The target is a DUF4183 domain-containing protein from Bacillales.

Target sequence: MGLRPMCCGISLGNNSSPLPTLPSDGTGMLISTVTVTVNEPSDAVGLIVSIWSDTSSSTVVGTPLQANVIRFNITRTSDNFMVRDVQNTDFDEMTTTFTAIDMPGTGTFTYTLFGNIVRSTSPGQNENILDVTLTAETLNIVS

Starting binder sequence: EKKYKLKPVLPESAKENFEANARIMLELSGGSDVDKLTYEQIASFLRILFGFNSDEEIDAVVEPQ

The two are predicted to dock like this:
Amino acid sequence: MGLRPMCCGISLGNNSSPLPTLPSDGTGMLISTVTVTVNEPSDAVGLIVSIWSDTSSSTVVGTPLQANVIRFNITRTSDNFMVRDVQNTDFDEMTTTFTAIDMPGTGTFTYTLFGNIVRSTSPGQNENILDVTLTAETLNIVS
Amino acid sequence: EKKYKLKPVLPESAKENFEANARIMLELSGGSDVDKLTYEQIASFLRILFGFNSDEEIDAVVEPQ
């Protein structure tokens, strides 16, 4: 029995260390990267993202919640192609999970996960990124 | 090829954050110097980092070097 060529694999993201605080001025911050090699031109890259974050204001019972609208994007770095762009609204803390699919052709590709505050109910309120899982896997597309 | 930079009227903290993250993006792509961005590059970085979606938004904050 010979060795079979690897056609699929799962790559885990290399998270920023420390994980960033997204600044209230709306500038994007790098959260994680993942690198994957595609050996077949018809294969896809499947990406799965889960992010745990909270607003920088403390939650005090009896005070109004402060909200941040957070944007996350997945970008292929070789040509800055934005594969996925999503938003979520955080009132205290949240988990944001989404998927993306890319058809980049053969090669070795790096994907970035960035986040930025789009809008906030409280001037100066940041968003702390508390945990992230980013995975990329090659997906064999039946032709 | 013309190179572009952020306009000086932008807040210093936003310019610093942009430059730090643009440098990371260039390192990840094997790209060039953050001081020598083409219009297409700086526009892409603004779309990625700030979510700008139109040439009007981009042109409001960049200028040729």

All structures and changes in binding here are computer predictions, not laboratory measurements.

## Trial 1

What happens when the starting binder, the first reference, takes Ser13Thr, Ser29Glu, Leu49Arg and Phe50Lys?

It becomes far less likely to bind, by the model, and cannot be placed reliably. In the reference, Leu49 of helix 2 makes a backbone hydrogen bond with target Gly28 and rests against target Phe114, while binder Phe50 covers target Gly26 and Thr27. Charged side chains probably suit this uncharged patch poorly, though the helix 1 substitutions, beside target Asp25 and Thr77, may contribute.

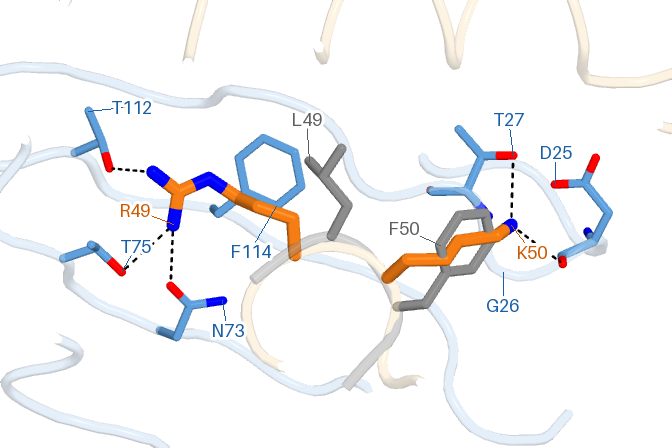
Leu49Arg and Phe50Lys, with old side chains gray, new ones orange and target residues, including Gly26, Thr27 and Phe114, blue. Throughout, dashed lines are the polar contacts of just the one model drawn; some don't hold up in repeat predictions, and the text doesn't count them.

## Trial 2

How does the binder fare with Asn21Tyr, Ser29Glu, Phe45Asn and Ile48Glu?

The predicted loss is large, with no dependable binding arrangement. The binder's Ile48 ordinarily nestles among target Thr75, Asn80, Met82 and Phe114, where burying a charge is likely costly. Tyrosine may also disrupt the hydrogen bond from binder Asn21 to the backbone of target Gly28.

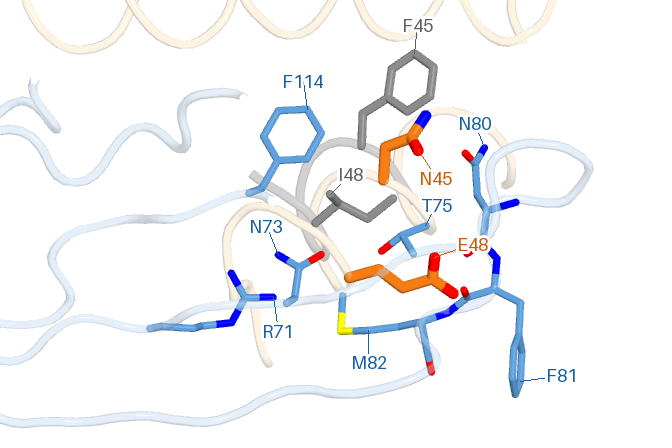
Ile48Glu and Phe45Asn, overlaid on the reference pose, with target Thr75, Asn80, Met82 and Phe114.

## Trial 3

What does Ile48Gln, in helix 2, do alone?

It brings a large predicted loss, and the binder's position becomes uncertain. Besides its side-chain contacts, Ile48 hydrogen-bonds through its backbone to target Arg71 and Asn73. Glutamine has the same backbone groups, which suggests that the branched, nonpolar side chain is what seats this segment.

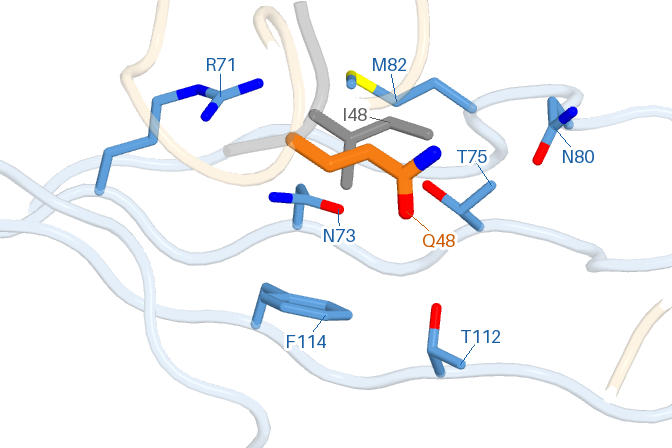
Ile48Gln with target Arg71, Asn73, Met82 and Phe114.

## Trial 4

What follows from combining Met25Ile, Phe45Asn, Ile48Val and Leu49Trp?

Binding is much less likely, by the model, which finds no convincing fit. Binder Met25, Ile48 and Leu49 all meet target Phe114 in the reference. Their replacements remain hydrophobic, so shape may matter: valine could leave a gap and tryptophan could crowd the ring. Losing binder Phe45, which only grazes target Asn80, might instead unsettle the fold.

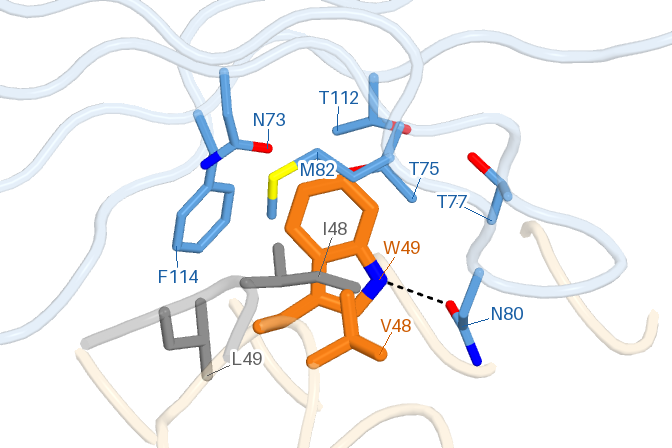
Leu49Trp and Ile48Val with target Thr75, Asn80 and Phe114.

## Trial 5

Do Ala14Gly, Leu28Glu, Ser44Asn and Phe50Leu help or hurt?

They give a large predicted loss and no trustworthy pose. Binder Leu28 had leaned on target Thr33 and Thr77, and binder Ser44 on target Asn80. A charge between the threonines, a smaller cover over target Gly26 and Thr27, or a glycine loosening helix 1 could each be responsible.

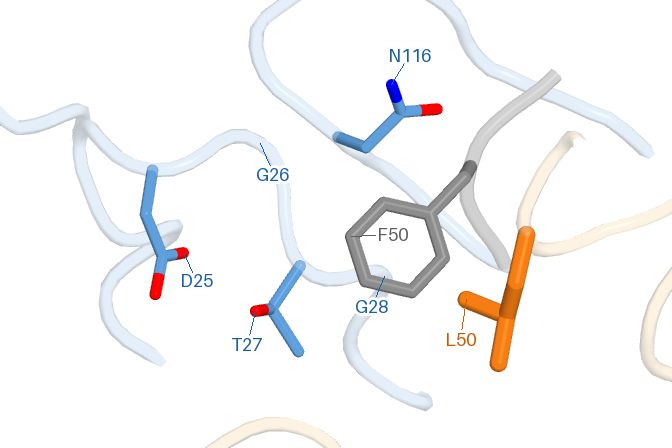
Phe50Leu with target Gly26, Thr27 and Gly28.

## Trial 6

What is the effect of Ala14Arg, Phe45Met, Ile48Thr and Phe50Ala?

By the model, this variant is far less likely to bind, and its placement is unresolved. Threonine and alanine shrink two side chains that lie against the target, plausibly removing much of the nonpolar contact made by helix 2. That agrees with trial 3, although no substitution is isolated here.

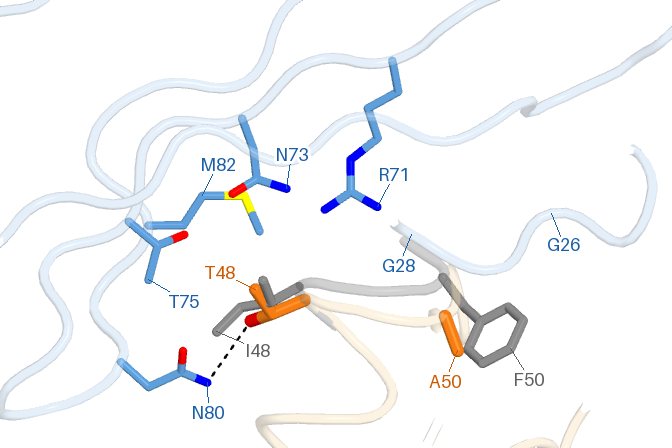
Ile48Thr and Phe50Ala with target Gly26, Thr75, Asn80 and Met82.

## Trial 7

What does Asn21Gln, in helix 1, do alone?

It yields a large predicted gain and becomes the reference. Asparagine hydrogen-bonded to the backbone of target Gly28 and touched target Phe114. Glutamine instead bonds to the backbone of target Leu30 and lies against target Met29. The extra methylene apparently lets the same amide reach past a loop to a better partner on a strand.

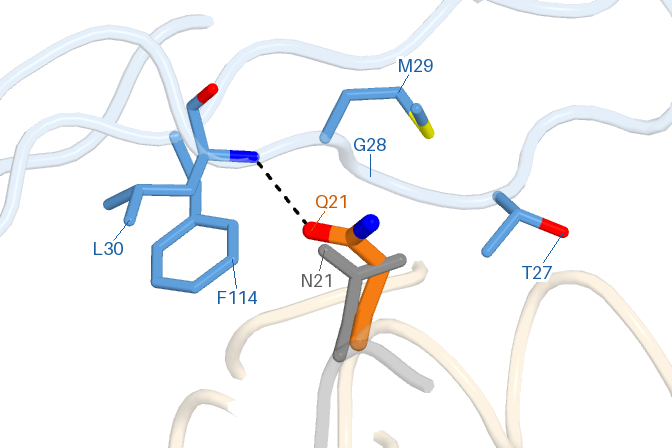
Asn21Gln with target Gly28, Met29, Leu30 and Phe114.

## Trial 8

How does the new reference respond to Ser13Asn, Phe45Leu, Arg47Ala and Phe50Tyr?

The result is a large predicted loss, which the contacts do not readily explain. Binder Ala47 keeps the backbone bond to target Arg71, and binder Tyr50 even adds a hydrogen bond to target Thr27. Elsewhere, binder Leu28 leaves target Thr33, while binder Met25 gains target Thr75 and Thr77.

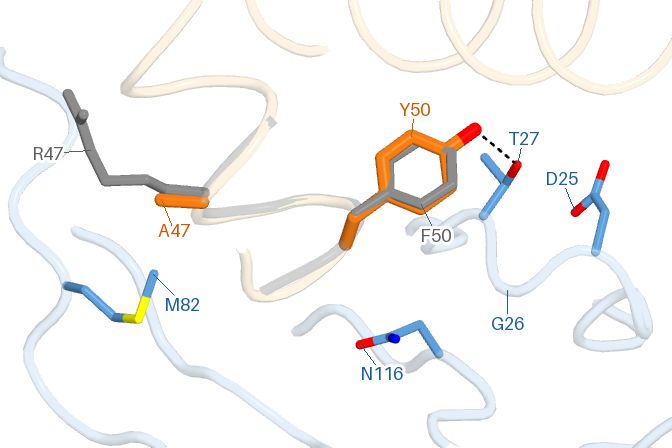
Phe50Tyr and Arg47Ala with target Gly26, Thr27 and Met82.

## Trial 9

Where do Lys5Thr, Gln21Asn, Ala43Lys and Asp55Glu leave the design?

It is much less likely to bind, by the model. Binder residue 21 returns to bonding with target Gly28 instead of Leu30, and binder Leu28 loses target Thr33. The other substituted positions make no lasting target contact, so undoing trial 7 is the likeliest cause.

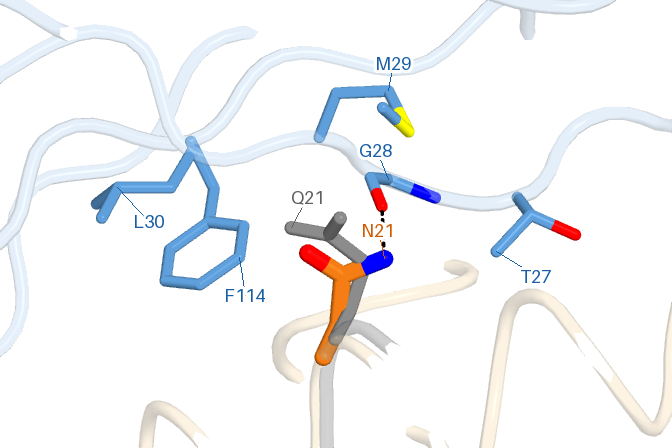
Gln21Asn with target Gly28, Met29 and Leu30.

## Trial 10

What comes of Gln21Met, Ile24Val, Leu28Val and Ser44Glu?

A large predicted loss follows, with no reliable pose. Methionine is about as long as glutamine but lacks the amide that bonds to target Leu30. The shorter valines may also fall short of target Leu30, Thr33 and Thr77, and glutamate may crowd target Asn80.

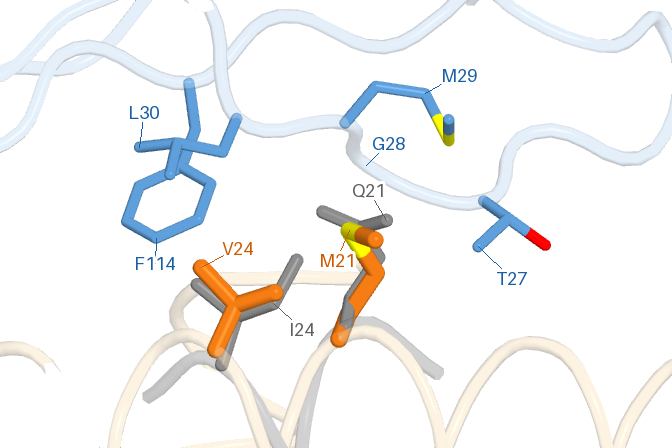
Gln21Met and Ile24Val with target Met29 and Leu30.

## Trial 11

What does Met25Ile, in helix 1, do alone?

The model rates the design far less likely to bind. Both side chains touch target Phe114, so the contacts leave this unexplained. Stiffer, branched isoleucine may adapt to the ring less well in this version of the binder.

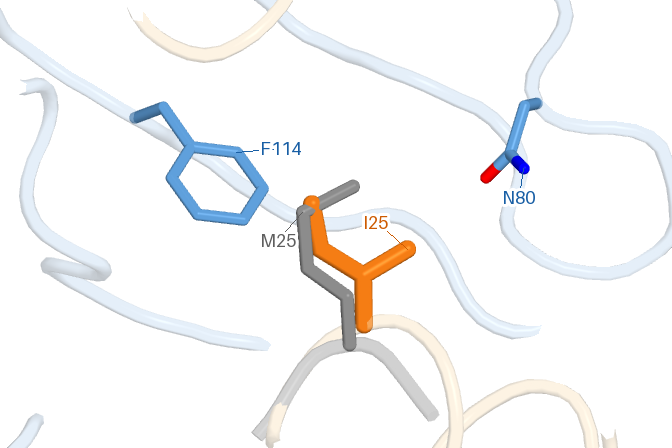
Met25Ile with target Asn80 and Phe114.

## Trial 12

How do Gln21Val, Ile24Met, Ile48Phe and Leu49Gly play out?

They cause a large predicted loss and leave the complex poorly defined. Valine cannot make the side-chain bond to target Leu30, glycine offers no side chain to target Phe114, and phenylalanine may overfill the space that held binder Ile48. Their separate effects are unknown.

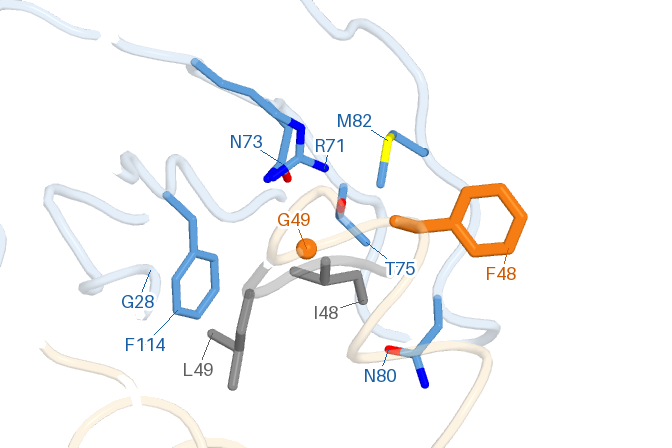
Ile48Phe and Leu49Gly, overlaid on the reference pose, with target Gly28, Thr75, Asn80 and Phe114.

## Trial 13

What happens with Glu16Ala, Ile24Arg, Met25Ile and Ser29Gln, all in helix 1?

The design is more likely to bind, by the model, and all four carry forward. Where Ile24 only brushed target Leu30, Arg24 lies along it and hydrogen-bonds to target Ser16. Where Ser29 hardly reached target Thr77, Gln29 rests against it and bonds to its backbone and to target Asn80.

Binder Ala16 stays off the interface, and binder Ile25 still meets target Phe114. Since Met25Ile alone was a predicted loss, the two longer polar side chains plausibly offset its cost or change how it fits.

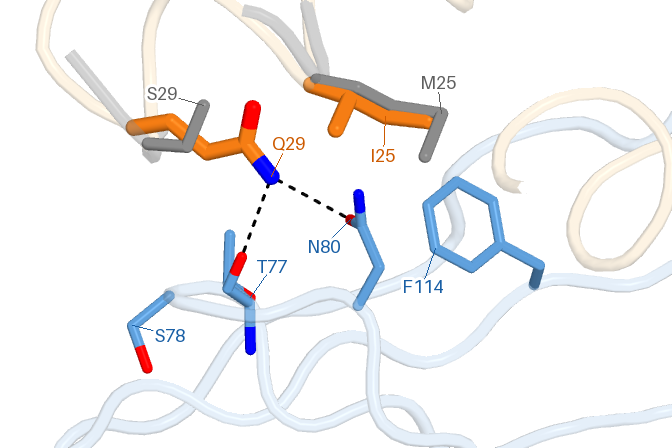
Met25Ile and Ser29Gln with target Thr77, Asn80 and Phe114.

## Trial 14

Do Lys3Thr, Pro11Ser, Glu19Arg and Ala20Glu help or hurt?

Together they give a predicted gain and form the next reference. Of these previously noncontacting positions, only loop residue 11 now reaches the target, skimming its Asp25. The unchanged binder Ser13 gains a hydrogen bond to that aspartate. Removing proline may let the start of helix 1 settle closer, but the trial does not isolate this.

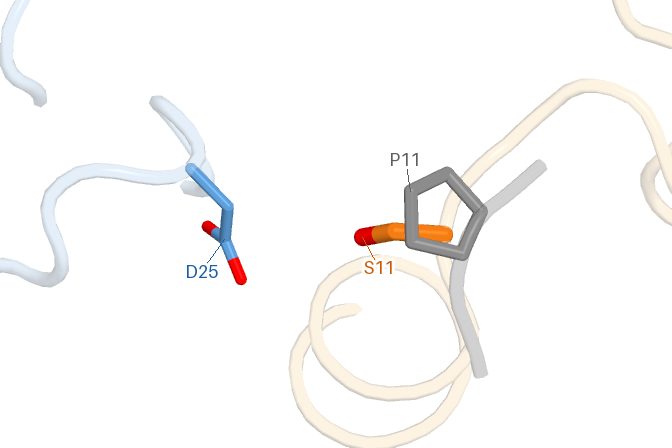
Pro11Ser with target Asp25.

## Trial 15

What is the effect of Ser13Gln, Ala14Pro, Phe18Leu and Arg24Gln in helix 1?

The predicted loss is large, and the binder shifts. Its positions 13 and 14 both lose hydrogen bonds to target Asp25, the latter probably because proline has no backbone NH to donate. Binder Gln24 loses the bond to target Ser16 and most contact with target Leu30. A new contact between binder Gln21 and target Gly28 apparently cannot compensate.

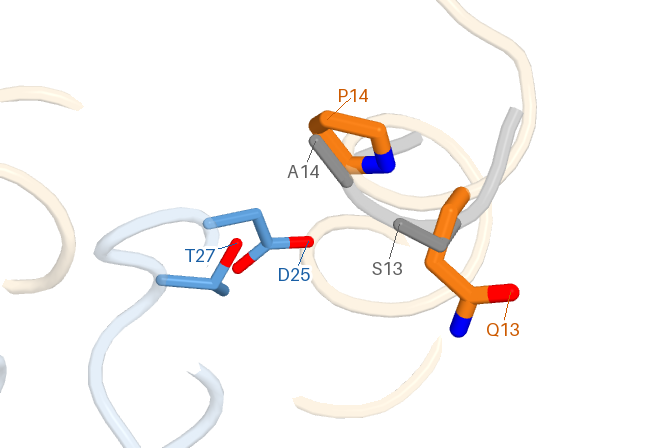
Ala14Pro and Ser13Gln with target Asp25 and Thr27.

## Trial 16

How does the binder fare with Lys15Arg and Tyr39Arg in its helices, plus Ser32Gly and Val34Pro in the loop between them?

Binding becomes more likely, by the model, and the substitutions are kept. None of these positions touches the target consistently, before or after, although binder Arg47 now meets target Met82. The effect seems indirect, perhaps through a reshaped loop adjusting helix 2.

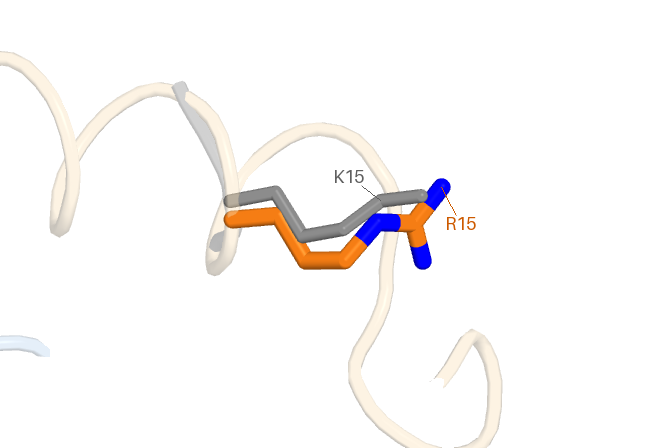
Lys15Arg, with no target residue near enough to draw.

## What the target favors

The best design comes from trial 16 and carries the substitutions of trials 7, 13, 14 and 16. By the model, it is far more likely to bind than the start, and its interface is confidently predicted.

Final binder sequence: EKTYKLKPVLSESARANFREQARRILELQGGGDPDKLTREQIASFLRILFGFNSDEEIDAVVEPQ

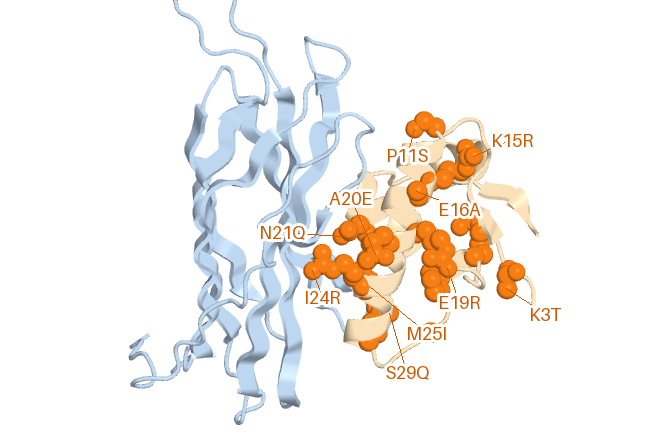
The whole final complex, with the target pale blue, the binder pale orange and side chains that differ from the start as orange spheres.

The predictions favor a nonpolar anchor on binder helix 2: Ile48 and Leu49 against target Phe114, Phe50 over target Gly26 and Thr27, and backbone bonds to target Gly28, Arg71 and Asn73. On helix 1, nonpolar residue 25 also meets target Phe114, and Leu28 spans target Thr33 and Thr77.

Around that anchor, they favor polar side chains with enough reach to form hydrogen bonds. The clearest case is binder Gln21, reaching the backbone of target Leu30. Grouped substitutions also support binder Arg24 for target Ser16, binder Gln29 for target Thr77 and Asn80, and binder Ser13 with a free backbone NH at position 14 for target Asp25.

The predictions disfavor glutamine at binder position 48, where every other replacement also appears only in predicted losses, as well as asparagine at 21 and Met25Ile on its own. With less certainty, they argue against dropping the amide at 21, replacing Leu49 or Phe50, and putting proline at 14.